Substitutions in a minibinder against a GAF domain-containing protein

The starting design was a 64-residue minibinder that laid two helices against a mostly helical surface of its target, a GAF domain-containing protein. All structures and outcomes here were computed, not measured, and real binding may differ.

Target sequence: MPASLSSPSSLNTVACGLAQGGQPESGLNALGAALQERIGYRLFTVLVLDWNAGLSRRCFSTQPTAYPAGGSKPIREDSEFYAAVVLQGEPRLCMDRDDCARAFPDHELIASLGCESAVNVPVRWNGRTLGSLNLLHQAGWYRREMYAELAWYSALAIPVVQDIIRTTQNNEGKS

Starting design: MSEDEEESEDEEEIERFIKELIKVIENLKKIYKSTSDPEVKKVIRALIQAFSEYIEFLMKRSEQ

Predicted complex (target, then binder):
């Protein structure tokens, strides 16, 4: 039996949230709830990559005051994130505080939230990474054995991530 | 607990898992019907197909 068989009700929680009105919030909140139940995190964020503009954006955060969504940054092609999540289409794992310090310029803020490990999971469609699901927790929390289940959540995230990117591009084109 | 009873419990877990995946597909169909965006429709069709193929895989393994 595949390892991902352990929580079909949590997959349905996400699908139900995506089917409701109030997007993207309803879908992203449901995703956060399912990931909290099944995987665990102290911080969950969603990053979208706008390839037409060359920008990355944090579009969702479970800690909106301490680690807010918003803003844009150039996509950094020289990063370990880019090599793993974008080029290889694979999750990137930071196992401890040292890994996070190498991976995240704001690692001190992240550590102040109790986060000393992370996994960045690609959201991919049609051969391209649209964004990532980013889960952070205490040191040693994330393991490669979680990748199979995380892949199902990242697949379910495709519609809402794609819609966020499309909406953002339309708004920028109108100004 | 007999080996036959353990196998029956595993088959029940697989059946419950398949039923939950069917619910996932039903919710994806609701999204498909409710959206007017053709690109979202393409993604939803692909997701429904992927979950359907996974269900078929699980059913074939349970028959062996």
């Amino acid at each position: 039996m595949p390892a991902s068989l352990s929580s079909p009700s949590s997959l349905n929680t996400v699908a139900c949230g995506l089917a409701q009105g109030g997007q993207p919030e309803s879908g992203l909140n449901a995703l956060g709830a399912a990931l909290q139940e099944r995987i665990g995190y102290r911080l969950f964020t969603v990053l979208v990559l706008d390839w037409n503009a060359g920008l990355s954006r944090r579009c969702f955060s479970t800690q909106p005051t301490a680690y807010p969504a918003g803003g844009s940054k150039p996509i950094r092609e020289d990063s370990e994130f880019y090599a793993a999540v974008v080029l290889q289409g694979e999750p990137r794992l930071c196992m401890d505080r040292d890994d996070c310090a190498r991976a995240f310029p704001d690692h001190e803020l992240i550590a102040s939230l109790g986060c000393e490990s992370a996994v960045n999971v690609p959201v991919r469609w049609n051969g391209r990474t649209l964004g990532s699901l980013n889960l952070l927790h205490q040191a040693g929390w994330y393991r490669r054995e979680m990748y199979a289940e995380l892949a199902w959540y990242s697949a379910l995230a495709i519609p809402v991530v794609q819609d966020i990117i499309r909406t953002t591009q339309n708004n920028e084109g109108k100004s | 607990m007999s080996e036959d009873e353990e196998e029956s419990e595993d088959e029940e877990e697989i059946e419950r898992f398949i039923k939950e995946l069917i619910k996932v597909i039903e919710n994806l169909k609701k999204i498909y019907k409710s959206t007017s965006d053709p690109e979202v429709k393409k993604v939803i069709r692909a997701l429904i197909q992927a979950f359907s193929e996974y269900i078929e895989f699980l059913m074939k393994r349970s028959e062996q």

Along the binder's first helix, Phe17, Glu20, Val24, Asn27 and Ile31 followed the target from Leu5 to Ala19. On its second, Val43, Ile44, Leu47, Phe51 and Tyr54 covered a nonpolar stretch from target Trp152 to Pro159. Near the connecting loop, binder Asp37 and Glu39 reached target Arg166 and Trp125.

Candidate 1. The binder was altered by Glu20→Ala, and its predicted grip stayed about as it was. Glutamate had rested against target Pro8 and Ser9, while alanine reached only Pro8, suggesting that the charge and the Ser9 contact added little. Glu20 was retained.

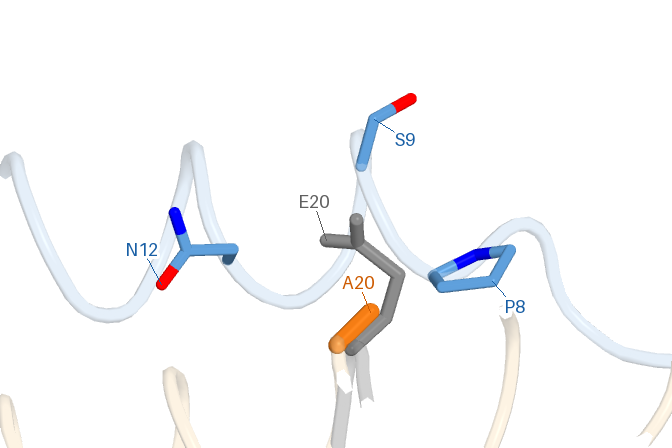
Glu20→Ala beside target Pro8, Ser9 and Asn12, with the old side chain gray, the new one orange and target residues blue. The close-ups each come from a single predicted structure, whose polar contacts are dashed; the discussion ignores those that don't recur across predictions.

Candidate 2. With Leu47→Phe, the binder was predicted to hold the target less firmly. Leucine had fitted against target Ala155 and Pro159, and the variant could not be placed reliably. A rigid aromatic ring may have been too bulky so close to the target helix. Leu47 stayed.

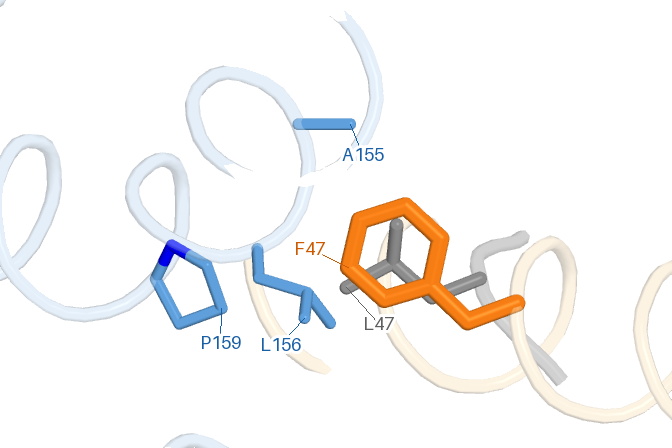
Leu47→Phe beside target Ala155, Leu156 and Pro159.

Candidate 3. Glu39→Arg, compared with the best design so far, was predicted to reduce affinity. Glutamate had hydrogen-bonded to target Trp125 and lain against Arg166. No dependable arrangement emerged for the variant, but bringing a positive charge next to that arginine plausibly caused repulsion. The substitution was dropped.

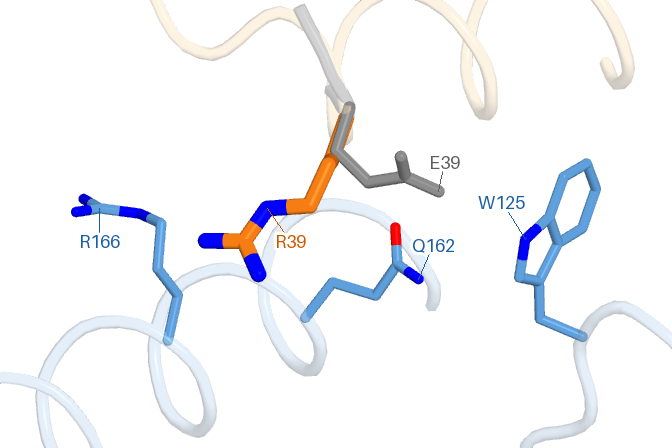
Glu39→Arg near target Trp125, Gln162 and Arg166.

Candidate 4. The combination of Lys23→His, Asp37→Ser and Ala46→Asn was likely a setback for predicted binding. Binder Lys23 had grazed target Asn12, Asp37 had formed a salt bridge with target Arg166, and Ala46 had sat against target Trp125. The new contacts were uncertain and no single substitution could be blamed. The set was discarded.

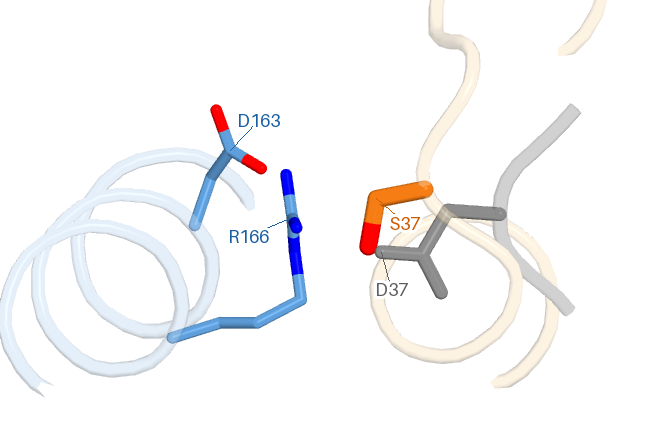
Asp37→Ser near target Asp163 and Arg166.

Candidate 5. The variant carrying Phe17→Ile, Glu20→Gln and Arg61→Lys was modelled to bind about as tightly as the best design so far. Isoleucine kept target Pro8 but lost Leu5, glutamine preserved the contacts with target Pro8 and Ser9, and lysine gave up a marginal touch on target Met1. This end of the interface seemed tolerant, though nothing was carried forward.

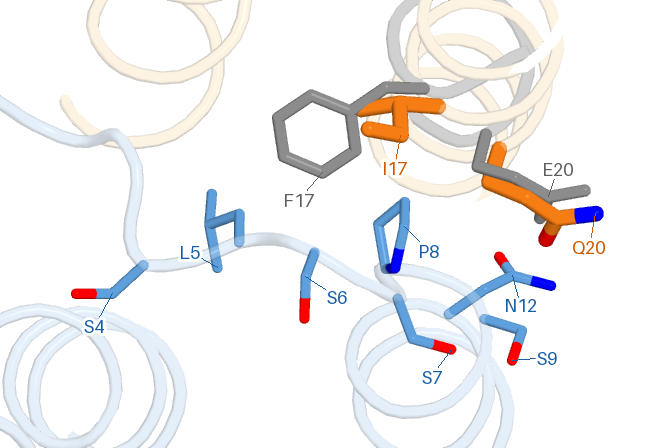
Phe17→Ile and Glu20→Gln along target Ser4 to Ser9 and Asn12.

Candidate 6. Computed binding after Phe17→Tyr, Val24→Thr and Leu47→Val was weaker. The original side chains had met target Leu5 and Pro8, Leu11 and Asn12, and Ala155 and Pro159, respectively. The variant's position was unresolved. Adding two hydroxyls and shortening a side chain may have disturbed nonpolar packing, but the effects could not be separated. None was kept.

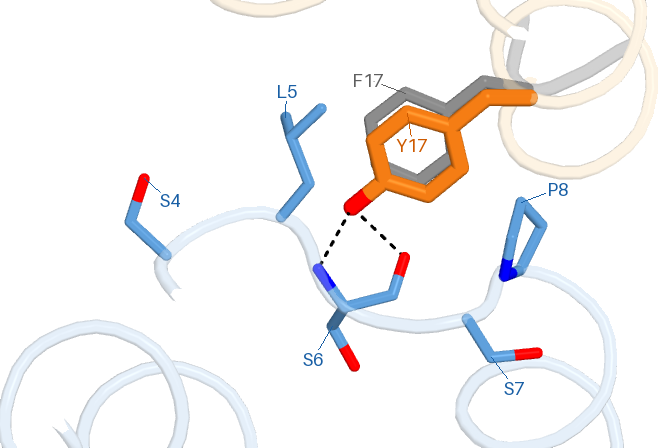
Phe17→Tyr alongside target Ser4 to Pro8.

Candidate 7. The binder was altered by Val24→Met, which loosened its predicted grip. Valine had nestled against target Leu11 and Asn12, and methionine yielded no trustworthy complex. The longer side chain probably lacked room between the helices, so Val24 remained.

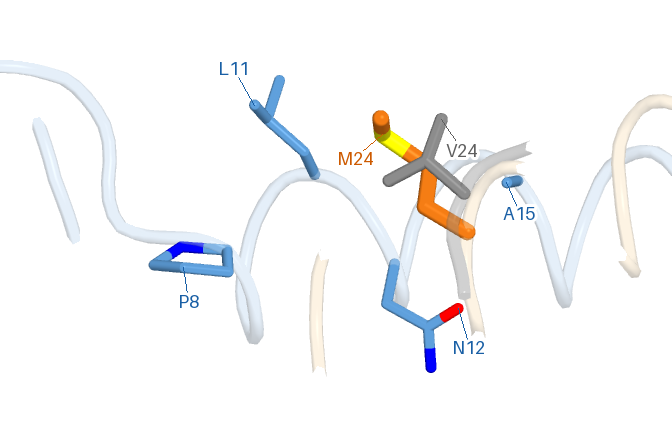
Val24→Met among target Pro8, Leu11, Asn12 and Ala15.

Candidate 8. With Lys30→Arg, Lys42→Met and Tyr54→Lys, the binder was expected to hold the target about as firmly. Position 30 still only brushed target Ala19, while methionine made fuller contact with target Trp125. Binder Lys54 kept target Trp152 but lost Pro2, Leu5 and a hydrogen bond to Ser4. Gains and losses may have cancelled, and the set was not adopted.

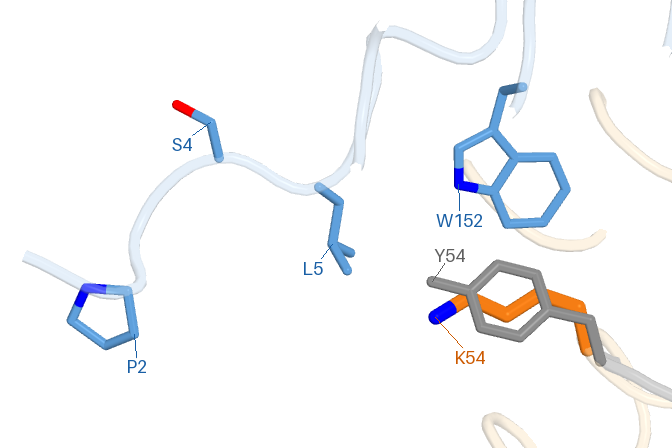
Tyr54→Lys near target Pro2, Ser4, Leu5 and Trp152.

Candidate 9. Asp37→Ser alone was predicted to enhance affinity. The salt bridge from this loop position to target Arg166 gave way to a glancing contact, so the contacts did not explain the gain. Exposed salt bridges often contribute little, and serine may have suited the loop better. This became the best design so far, implying that candidate 4 had suffered from its other substitutions.

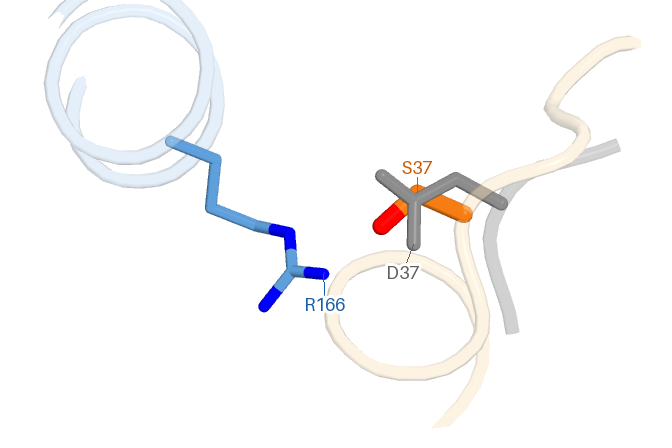
Asp37→Ser beside target Arg166.

Candidate 10. Leu47→Asn, made on the Ser37 design, was likely a step back in predicted binding. Leucine had covered target Ala155 and Pro159, and the variant had no reliable placement. Burying an amide is costly unless it finds a hydrogen-bond partner, which it may have failed to do in this setting. Leucine was retained.

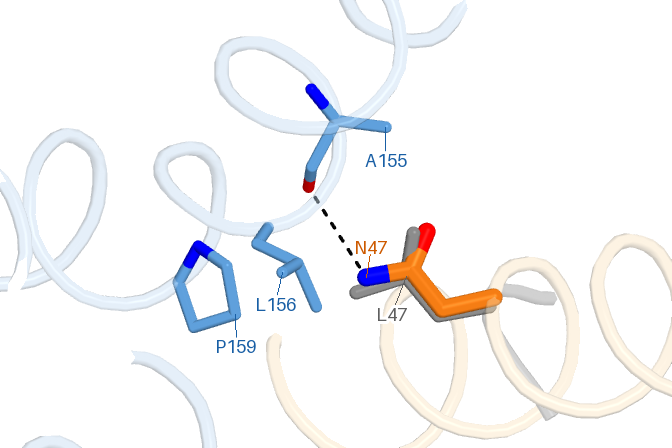
Leu47→Asn beside target Ala155, Leu156 and Pro159.

Candidate 11. The Glu20→Asp variant was modelled to bind far less tightly than the best design so far. Glutamate had touched target Pro8 and Ser9, and the new complex was poorly defined. Those contacts did not explain so large a loss, since alanine had been tolerated. Aspartate's low helix propensity may have contributed. The substitution was set aside.

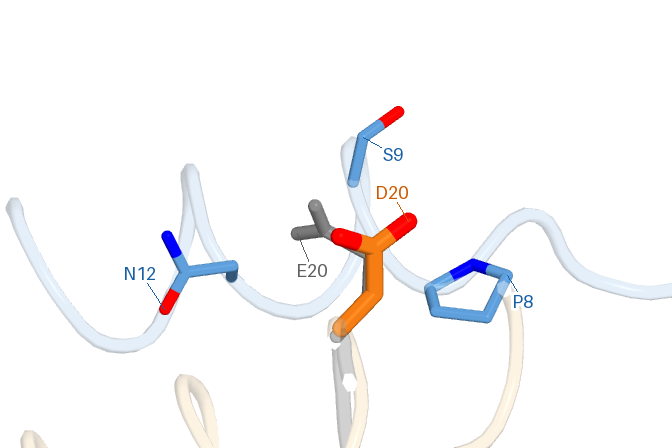
Glu20→Asp near target Pro8, Ser9 and Asn12.

Candidate 12. Predicted binding after Glu20→Asp, Thr35→Arg and Val40→Ile was about the same. Here aspartate kept the contacts with target Pro8 and Ser9. Arginine skimmed target Leu18, Gln23 and Asp163, where threonine had made no lasting contact, and isoleucine added target Gln162 to light touches on Pro159 and Asp163. One or both apparently offset the aspartate's cost, but none of the three was carried forward.

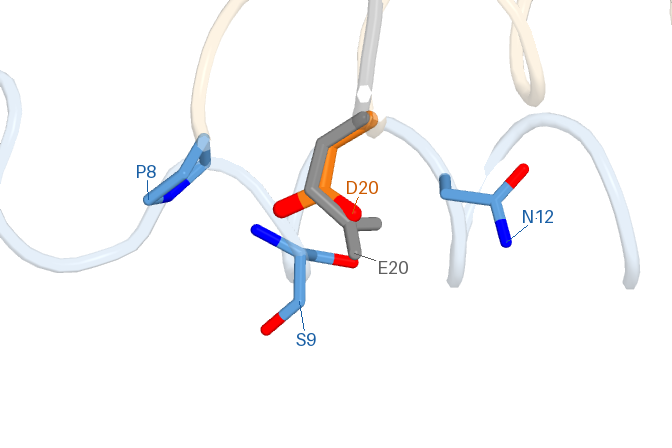
Glu20→Asp with target Pro8, Ser9 and Asn12.

Candidate 13. The binder was altered by Val24→Ala, Val40→Thr and Tyr54→Trp, and its modelled grip loosened. Binder Val24 had lain against target Leu11 and Asn12, Val40 had grazed target Pro159 and Asp163, and Tyr54 had met target Trp152. With three changes and no dependable structure, the cause stayed open, and the set was dropped.

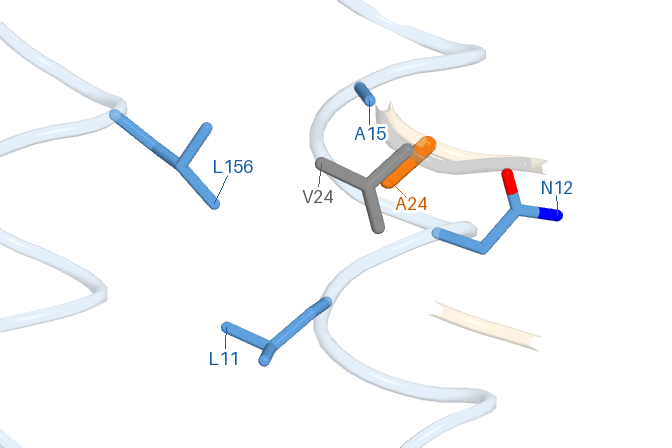
Val24→Ala near target Leu11, Asn12, Ala15 and Leu156.

Candidate 14. With Val43→Ser, the binder was predicted to hold the target far more firmly. Valine had pressed against target Trp125, Ile158 and Pro159. Serine stayed against Trp125 and formed a hydrogen bond to target Gln162, while binder Lys30 settled onto target Ala19. A small hydroxyl-bearing side chain probably suited this border between nonpolar and polar surface. The design with Ser37 and Ser43 became the best so far.

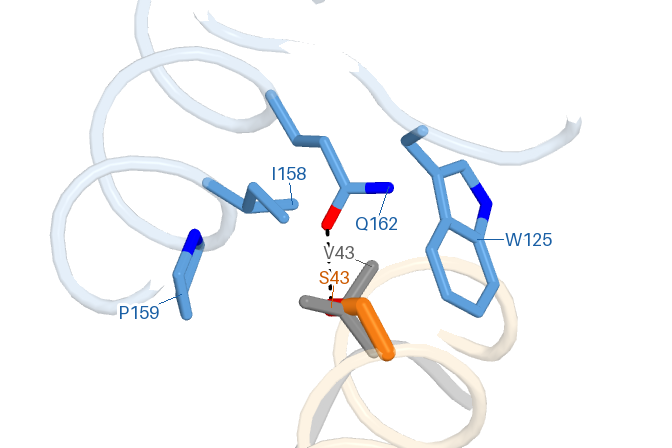
Val43→Ser among target Trp125, Ile158, Pro159 and Gln162.

Candidate 15. Val24→Ala, compared with that design, was predicted to reduce affinity sharply. Valine had contacted target Leu11 and Asn12, with a backbone hydrogen bond to the latter, and the variant could not be positioned with confidence. Alanine was probably too small where methionine had seemed too long, suggesting a closely fitted site. Val24 stayed.

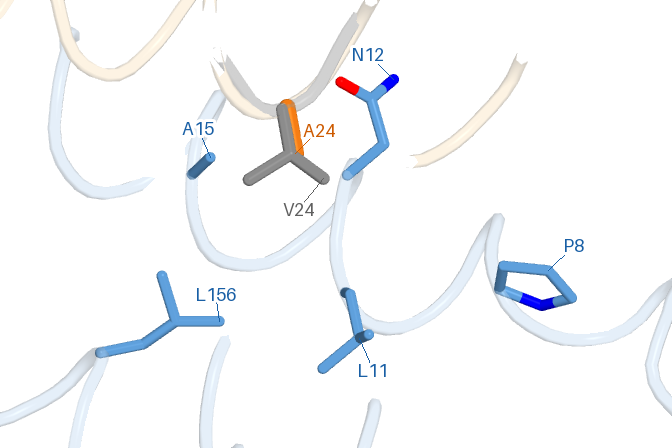
Val24→Ala among target Pro8, Leu11, Asn12, Ala15 and Leu156.

Candidate 16. Together, Ile31→Ala, Leu47→Asn and Glu53→Ala were likely an improvement in predicted binding. Binder Ala31 still met target Leu18 and Ala19, and position 53 remained out of steady contact. Asn47 kept target Ala155, hydrogen-bonded to its backbone and exchanged Pro159 for Leu156. Elsewhere, binder Leu21 gained target Pro8 and binder Leu28 gained target Ala15 and Leu156, while Lys30 lost target Ala19. Given the loss with asparagine in candidate 10, smaller residues at binder positions 31 and 43 may have let the helices settle and the amide find a partner, though no candidate isolated this. All three were kept.

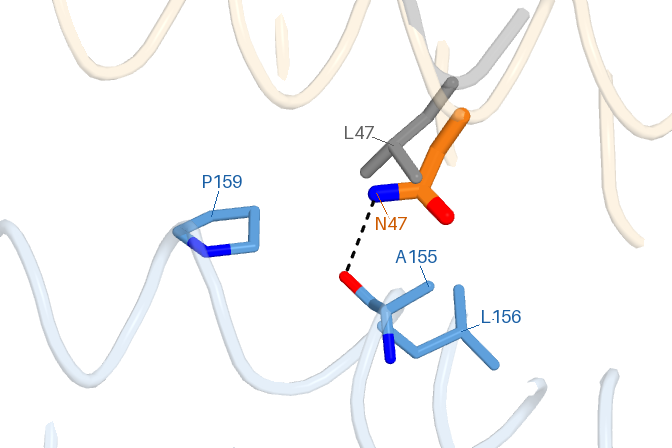
Leu47→Asn with target Ala155, Leu156 and Pro159.

Candidate 16 was the best design overall, carrying Ile31→Ala, Asp37→Ser, Val43→Ser, Leu47→Asn and Glu53→Ala. Its interface was modelled with confidence, and it was predicted to bind far better than the start.

Final design: MSEDEEESEDEEEIERFIKELIKVIENLKKAYKSTSSPEVKKSIRANIQAFSAYIEFLMKRSEQ

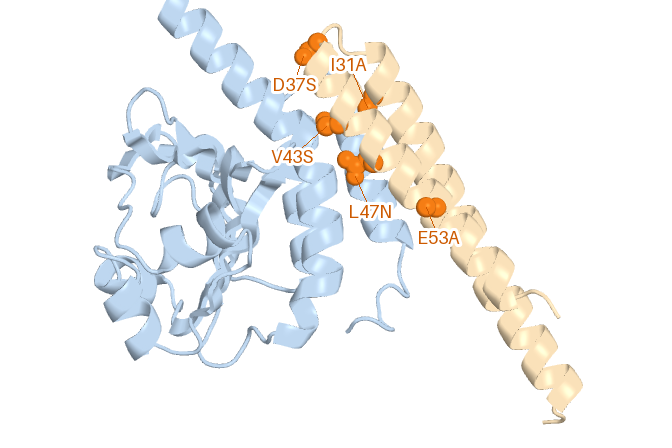
The final complex, with the target pale blue, the binder pale orange and side chains that differ from the start as orange spheres.

The predictions favored a largely nonpolar interface with a few well-placed hydrogen bonds. On the binder's first helix, they favored valine at 24 against target Leu11 and Asn12, accompanied by Leu21, Asn27 and Leu28, with alanine sufficient at 31. On the second, they favored glutamate at 39 by target Trp125 and serine at 43 facing target Gln162, while the unvaried binder Ile44 and Phe51 covered nonpolar surface. Serine was preferred over aspartate at loop position 37. Position 47 suited leucine, or asparagine in a setting where it reached the backbone of target Ala155. The predictions disfavored a longer or shorter side chain at binder position 24, arginine at 39, phenylalanine at 47, and aspartate introduced alone at 20.